Student: The target is a bacterial YdhG-like domain-containing protein: MTHDWRVDRLDRIRELIKEAEPDVVEENKWRKPSNPDGVPTFSLDGLICTLEMYQGKVKLTFARGASIDDPDKLFNASLQAGVRRAIDLREDDELDPEAFKDLIRAAVKANRGK

The starting design is a 69-residue minibinder: HLSKEELEELEELEEAVDDVHWEFQDELDDIKEKVKDDKELRKAIELLKRVFQRRYNIIDRKIQALKKQ

This is the structural model for those sequences.
Amino acid sequence: MTHDWRVDRLDRIRELIKEAEPDVVEENKWRKPSNPDGVPTFSLDGLICTLEMYQGKVKLTFARGASIDDPDKLFNASLQAGVRRAIDLREDDELDPEAFKDLIRAAVKANRGK
Amino acid sequence: HLSKEELEELEELEEAVDDVHWEFQDELDDIKEKVKDDKELRKAIELLKRVFQRRYNIIDRKIQALKKQ
């Protein structure tokens, strides 16, 4: 009943990922008693990213984030991690659709070049 | 109940715990794939995954309880 902006953001992210790479597979992983359904994970020839819902934000973690060019500086979290990078999106944050689709394409290219 | 600042700090802790735990679980899965012909090593990896998952579940339950105060 109550509208959850994080669900709307996930739906938009699904659309953008599918537009960038139509063959991406979504499945839920990281199941736990407090979240038995797990979290969305997106893969194509390897893991691309995982989406977590926290109170006040949505977090997208890119498995190969450190090795992907990010010219529009979408990564704003996990910047000190060795290989992973993340995008934190609060309710009023906007995600540039074309920059995000380019990031998805770059992640898939990285998976294929390994 | 927790203040706004305290909830933010708790959520940062939750994120750190989640990052450590799930990255470790994913790395163990990658190792299992690399050693798919070694039956005993795969069993040992599964045991490690279960032991750490149980401890994480306890920590996660406490975090969620604090968030609901």
């Amino acid at each position: 009943m109550t509208h959850d902006w994080r669900v709307d953001r996930l739906d938009r992210i699904r659309e953008l990922i599918k537009e960038a790479e139509p063959d991406v597979v979504e499945e839920n992983k990281w199941r736990k008693p407090s979240n038995p359904d797990g979290v969305p994970t997106f893969s194509l020839d390897g893991l691309i990213c995982t989406l977590e819902m926290y109170q006040g934000k949505v977090k997208l973690t890119f498995a190969r984030g450190a090795s992907i060019d990010d010219p529009d500086k979408l990564f704003n979290a996990s910047l000190q991690a060795g290989v992973r990078r993340a995008i934190d999106l609060r309710e009023d944050d906007e995600l540039d659709p074309e920059a995000f689709k380019d990031l998805i394409r770059a992640a898939v290219k990285a998976n294929r070049g390994k | 109940h927790l203040s706004k600042e305290e909830l933010e700090e708790l959520e940062e802790l939750e994120e750190a715990v989640d990052d450590v735990h799930w990255e470790f679980q994913d790395e163990l899965d990658d190792i299992k794939e690399k050693v798919k012909d070694d039956k005993e090593l795969r069993k040992a990896i599964e045991l490690l995954k279960r032991v750490f998952q149980r401890r994480y579940n306890i920590i996660d339950r406490k975090i969620q309880a604090l968030k609901k105060q």

How does it sit?

Tutor: Two helices face the target. On the first, Glu11 lies against target Gln55, Glu14 and Asp18 meet target Tyr54, and Glu15 forms salt bridges with target Lys57 and Lys59. Further along, Trp22 rests on target Trp30, and Glu23 on target Arg84. On the second, Tyr56, Asn57 and Asp60 meet the target's Lys32–Ser34 loop. All structures and binding outcomes here are computed predictions, not measurements.

Student: What is the verdict on Glu15Leu/Asp60His?

Tutor: Detrimental, by prediction. The mutations remove acids that pair with target Lys57, Lys59 and Lys32. That may be the cost, but the variant has no reliable placement, so its contacts are unknown.

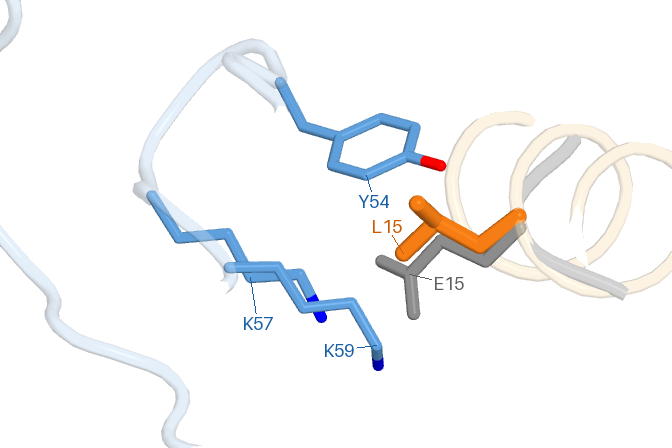
Glu15Leu overlaid on the earlier pose near target Tyr54, Lys57 and Lys59, with the old side chain gray, the new orange and target residues blue. Throughout, dashed lines are the polar contacts of just the one model drawn; the text goes by what most predictions agree on, which may be fewer bonds.

Student: Compared with the incumbent, our best design so far, does Glu14Tyr/Glu15Leu improve binding?

Tutor: No, predicted binding declines sharply. Both glutamates lie against target Tyr54 in the incumbent. Their replacements cannot be placed with confidence, and neither can be blamed alone.

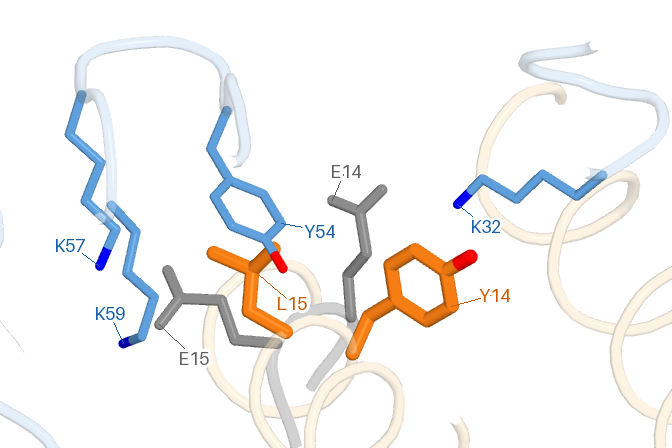
Glu14Tyr/Glu15Leu overlaid on the earlier pose, with target Lys32, Tyr54, Lys57 and Lys59.

Student: If we make Glu11Arg/Glu15Thr, do we lose affinity?

Tutor: Yes, predicted affinity falls. The binder becomes more positive near target Lys57 and Lys59, which may be unfavorable, though the new pose is uncertain.

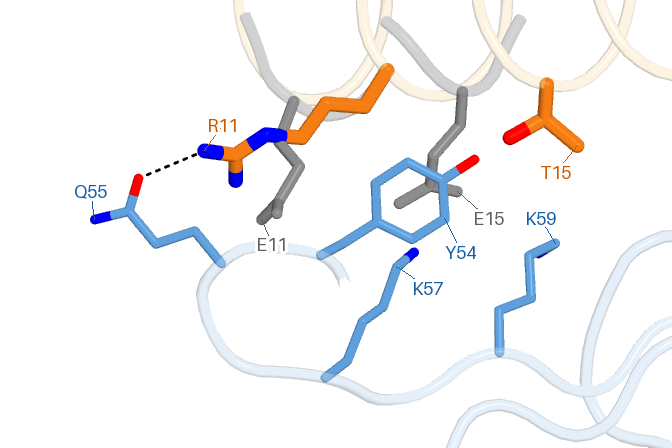
Glu11Arg/Glu15Thr with target Tyr54, Gln55, Lys57 and Lys59.

Student: Would binding suffer with Glu14Gln?

Tutor: No, it is expected to hold steady. The glutamate rests on target Tyr54, while glutamine only grazes that ring and target Lys32, suggesting this charge matters little. The starting design stays.

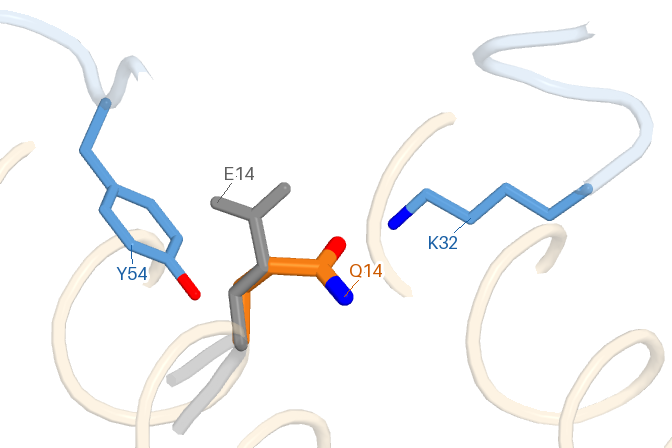
Glu14Gln with target Lys32 and Tyr54.

Student: Is Glu15Leu/Asp60Ser bad news?

Tutor: Yes, modelled binding suffers. Serine can hydrogen-bond but cannot replace the aspartate's salt bridge to target Lys32. With no dependable pose and Glu15 also changed, the cause stays open.

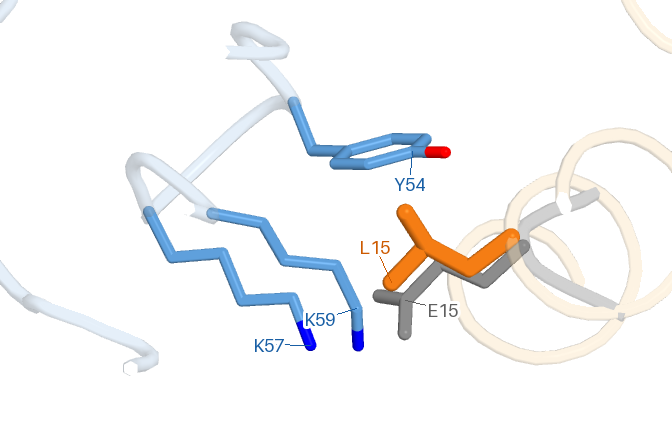
Glu15Leu overlaid on the earlier pose, with target Tyr54, Lys57 and Lys59.

Student: What does Glu11Phe/Glu15Ile/Glu23Ser do to the strength of the complex?

Tutor: Nothing notable is predicted, so the incumbent stays. Phe11 and Ser23 keep contact with target Gln55 and Arg84, respectively. Ile15 gives up the salt bridges but packs against target Tyr54, Lys57 and Lys59. Those bridges thus seem replaceable, at least in this combination.

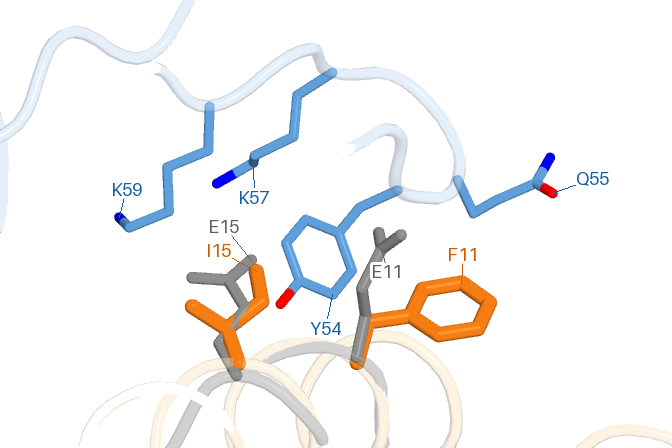
Glu11Phe/Glu15Ile with target Tyr54, Gln55, Lys57 and Lys59.

Student: Your verdict on Trp22Phe?

Tutor: Strongly beneficial in the prediction, and it becomes the incumbent. Phenylalanine keeps target Trp30 and also reaches target Val39 and Glu52. Elsewhere, binder Glu14 leaves target Tyr54 to pair with Lys32, binder Asp19 pairs with target Arg84, and binder Asp26 meets target Leu47. Binder Asp18 and Asp19 also stop crowding the target's like-charged Glu52. The smaller ring probably lets the whole helix seat better.

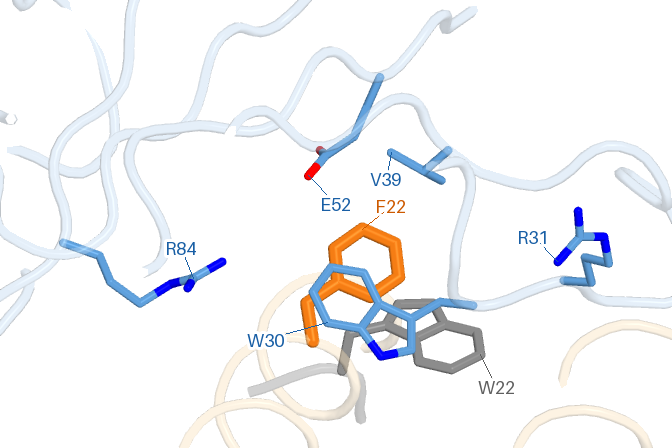
Trp22Phe with target Trp30, Arg31, Val39, Glu52 and Arg84.

Student: Does Asp18Asn improve on that incumbent?

Tutor: No, predicted binding declines steeply. Asparagine keeps the hydrogen bond to target Tyr54 but loses the packing there and the salt bridge to target Lys32. Binder Phe22 and Asp26 also lose target Val39 and Leu47. Since the side chain's size hardly changes, its charge probably matters.

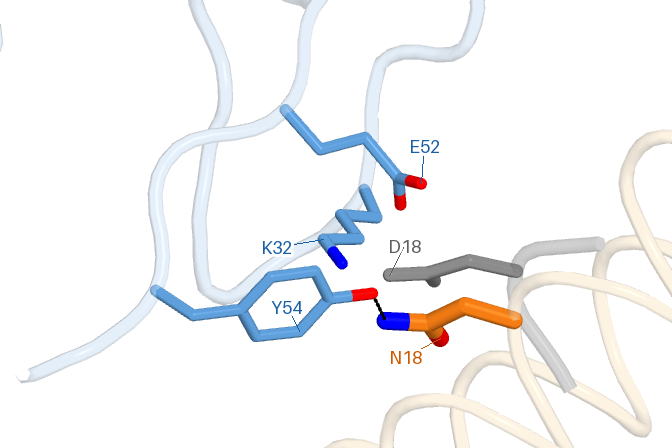
Asp18Asn with target Lys32, Glu52 and Tyr54.

Student: Do we lose affinity with Asp19Gln/Asn57Val?

Tutor: No, we gain predicted affinity, and both mutations carry forward. Gln19 trades a salt bridge with target Arg84 for hydrogen bonds to target Glu52 and Tyr54. Val57 keeps target Pro33 and adds Lys32. Binder Tyr56 gains target Trp30, although binder Glu14 loses its bridge. An amide may suit the mixed charges, and valine the loop's nonpolar atoms, but this step cannot separate them.

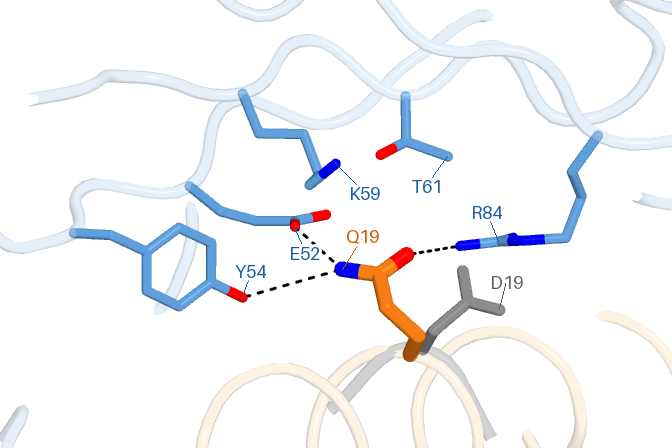
Asp19Gln with target Glu52, Tyr54, Lys59, Thr61 and Arg84.

Student: If Glu11Leu/Asp60Tyr/Gln64Ile were made, would binding suffer?

Tutor: Yes, severely, by prediction. In the incumbent, Glu11 only brushes target Gln55, but Asp60 pairs with target Lys32 and hydrogen-bonds to the backbone and side chain of target Ser34, where binder Gln64 also rests. Disrupting that polar network is a plausible cause, though no trustworthy pose emerges.

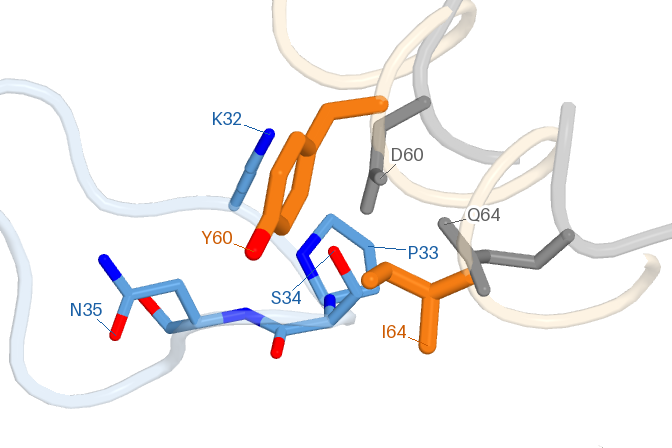
Asp60Tyr/Gln64Ile overlaid on the earlier pose, with target Lys32, Pro33, Ser34 and Asn35.

Student: Is Gln25Met bad news for binding?

Tutor: Yes, computed binding suffers. Methionine lies against target Trp30 just as glutamine does. Binder Gln19 loses its hydrogen bond to target Tyr54, but the contacts offer no clear explanation.

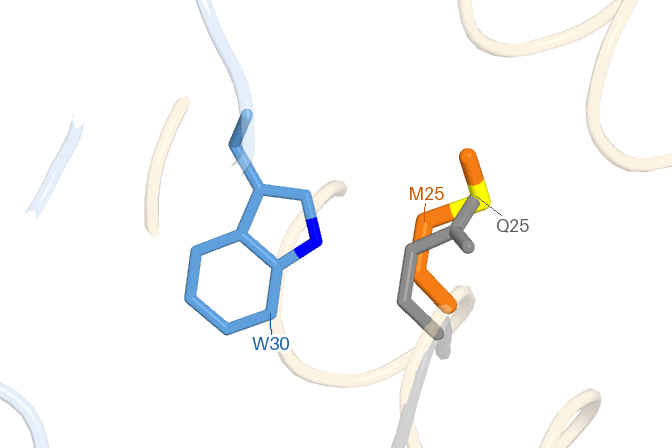
Gln25Met with target Trp30.

Student: What does Glu15Trp/Asp18Trp do to the complex?

Tutor: It is predicted to weaken it greatly. Bulky rings replace acids that flank target Tyr54 and pair with target Lys32, Lys57 and Lys59. Lost charge and crowding could both contribute, but the variant's placement is unresolved.

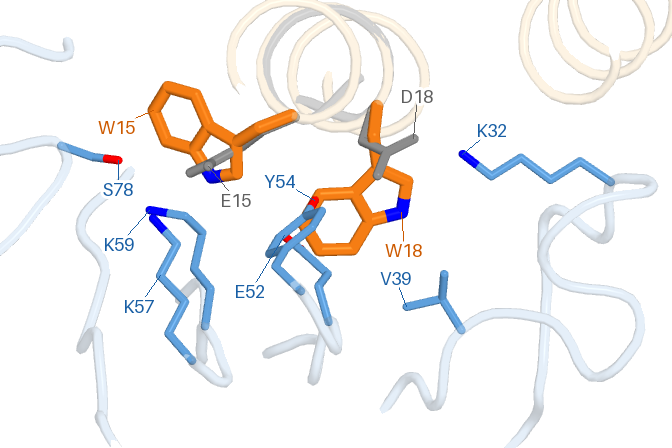
Glu15Trp/Asp18Trp overlaid on the earlier pose, with target Lys32, Val39, Glu52, Tyr54, Lys57 and Lys59.

Student: And the verdict on Asp30Trp/Asp60Phe?

Tutor: Highly detrimental, as modelled, with no reliable pose. Binder Asp30 pairs with target Arg64, and binder Asp60 with target Lys32. Aromatic rings cannot form those salt bridges, though either mutation could be responsible.

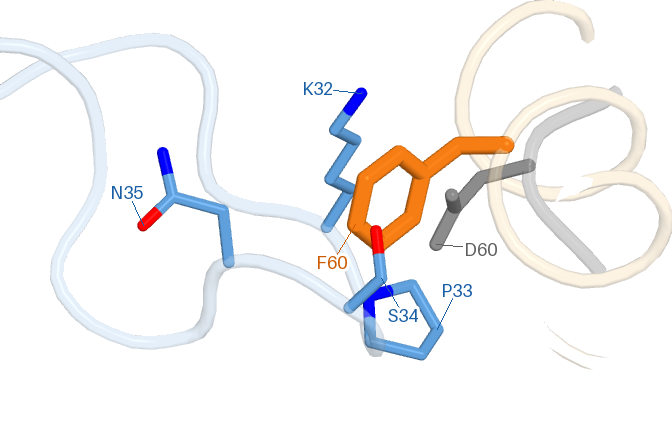
Asp60Phe overlaid on the earlier pose, with target Lys32, Pro33, Ser34 and Asn35.

Student: Does Gln25Asn/Arg61Trp bind better than the incumbent?

Tutor: No, predicted binding declines. Asn25 still meets target Trp30, and Trp61 target Pro33. Binder Gln19 switches from target Tyr54 to Thr61, and binder Glu14 regains target Lys32. These shifts do not readily explain the decline.

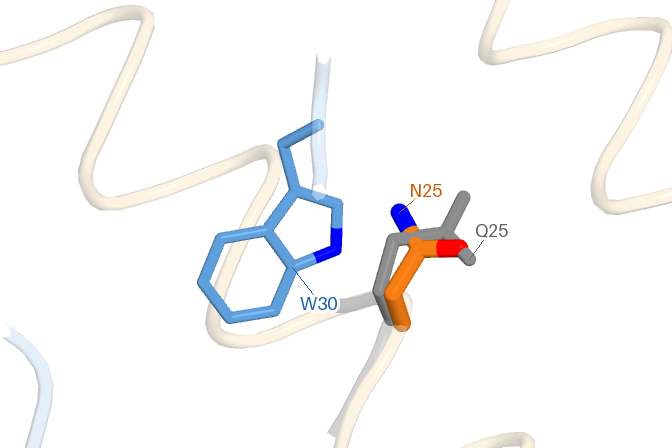
Gln25Asn with target Trp30.

Student: If we make Phe22Thr/Gln25Val/Tyr56Phe, do we lose affinity?

Tutor: Yes, expected affinity falls a long way. Thr22 and Val25 still touch target Trp30, but threonine misses target Val39 and Glu52, and Phe56 loses its hold on target Trp30 and Lys32. Binder Gln19 also loses its hydrogen bonds. Thinner packing around target Trp30 is a likely cause, with no single mutation isolated.

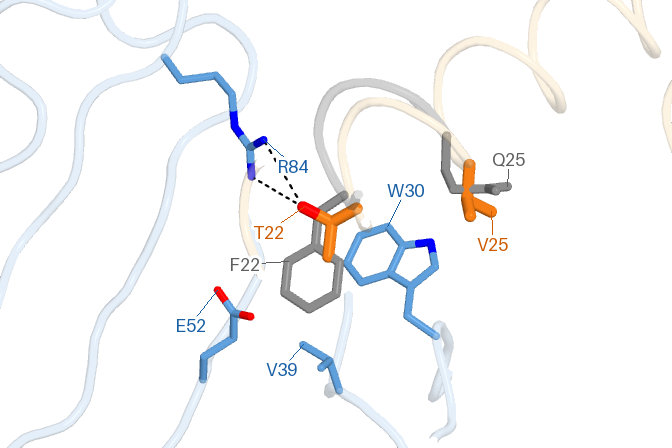
Phe22Thr/Gln25Val with target Trp30, Val39, Glu52 and Arg84.

Student: Would binding suffer with Glu11Gln/Asp30Glu?

Tutor: No, it is predicted to hold steady. Gln11 gains a hydrogen bond to the backbone of target Gln55, and Glu30 pairs with target Lys114 instead of Arg64, while binder Tyr56 loses target Trp30. Gains and losses may cancel, and neither mutation is kept.

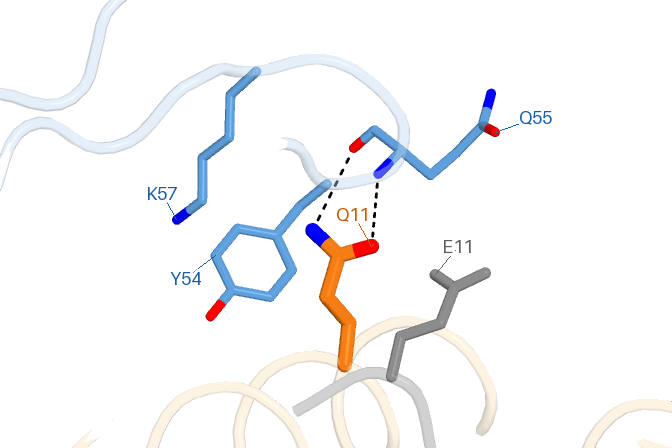
Glu11Gln with target Tyr54, Gln55 and Lys57.

Student: Is Glu14Asp bad news?

Tutor: No, the prediction is neutral, and the incumbent stays. Aspartate pairs with target Lys32, where glutamate has no lasting contact. An added salt bridge need not improve a design.

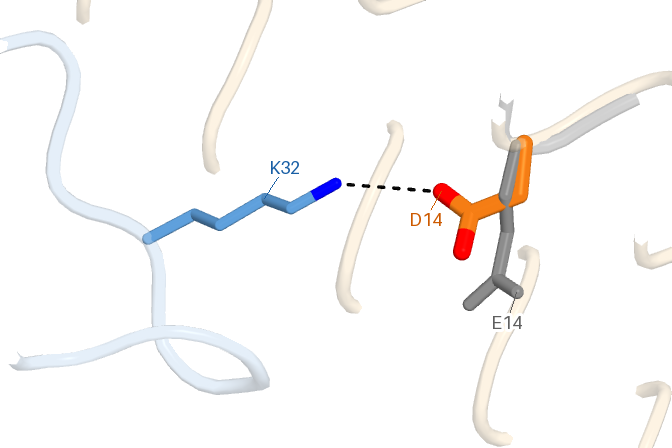
Glu14Asp with target Lys32.

Student: What does Glu23Gln/Asp30Glu/Glu33Arg do to the strength of the complex?

Tutor: It strengthens it in the prediction, giving a new incumbent. Gln23 turns simple contact with target Arg84 into a hydrogen bond. Glu30 keeps the bridge to target Arg64 and adds packing. Arg33, replacing a residue with no steady partner, just skims target Asp45, Gly46 and Leu47. Binder Gln53 gains target Trp30, while binder Gln19 loses target Tyr54. A better fit to the target's arginines may explain the gain, but Asp30Glu also appears in a neutral step, so credit stays with the combination.

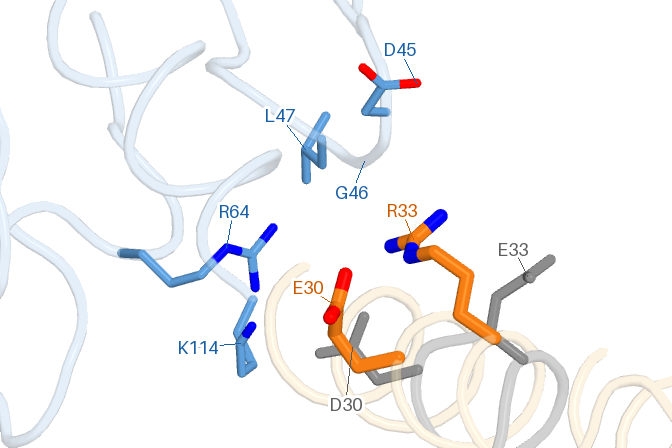
Asp30Glu/Glu33Arg with target Asp45, Gly46, Leu47, Arg64 and Lys114.

Student: What is the verdict on Gln25Ile/Gln53Leu?

Tutor: Very detrimental, by prediction. Both glutamines lie against target Trp30, and Gln53 hydrogen-bonds to the backbone of target Arg31. Ile25 scarcely reaches that tryptophan, Leu53 only grazes that arginine, and binder Val57 loses target Lys32. Glutamine's reach and polar tip seem to fit better than branched hydrocarbons.

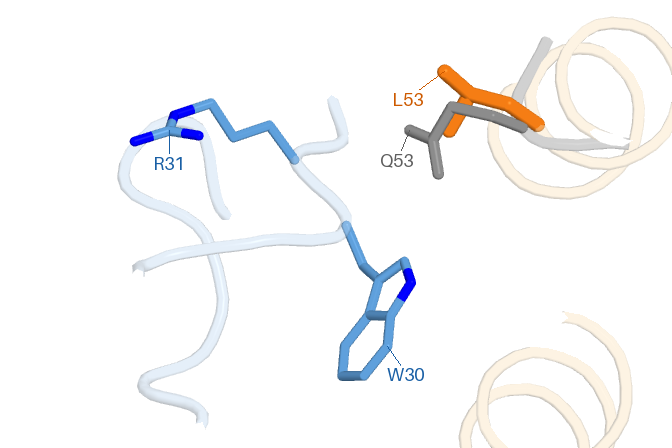
Gln53Leu with target Trp30 and Arg31.

Student: Which design is best overall?

Tutor: The one carrying Asp19Gln/Trp22Phe/Glu23Gln/Asp30Glu/Glu33Arg/Asn57Val, with a confidently modelled interface and far better predicted binding than the start: HLSKEELEELEELEEAVDQVHFQFQDELDEIKRKVKDDKELRKAIELLKRVFQRRYVIIDRKIQALKKQ

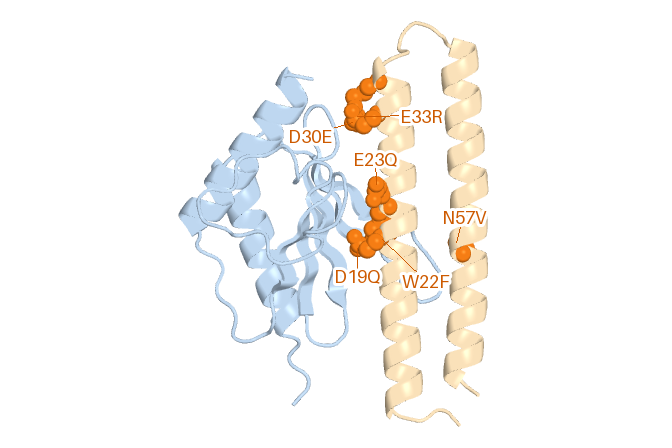
The final complex, with the target pale blue, the binder pale orange and side chains differing from the start as orange spheres.

Student: So what does this target want from a binder?

Tutor: The predictions favor phenylalanine at binder position 22, against target Trp30, Val39 and Glu52, and aspartate at 18, against target Lys32 and Tyr54. Single mutations support both, as well as glutamine at 25 beside target Trp30.

Evidence from combined mutations is less direct. It favors Asp60 at the target's Lys32–Ser34 loop, with binder Tyr56 and Val57 packing nearby, and an acid at 30 facing target Arg64. Glutamines suit binder positions 19 and 23, near target Arg84, and 53, near target Trp30. Glu15 suits target Lys57 and Lys59, although isoleucine is tolerated in one combination. Binder positions 11 and 14 look more forgiving.

The predictions argue against neutralizing binder Asp18, returning to tryptophan at 22, putting aromatic rings in place of the acids at 15, 18, 30 or 60, and making the glutamines around target Trp30 hydrophobic.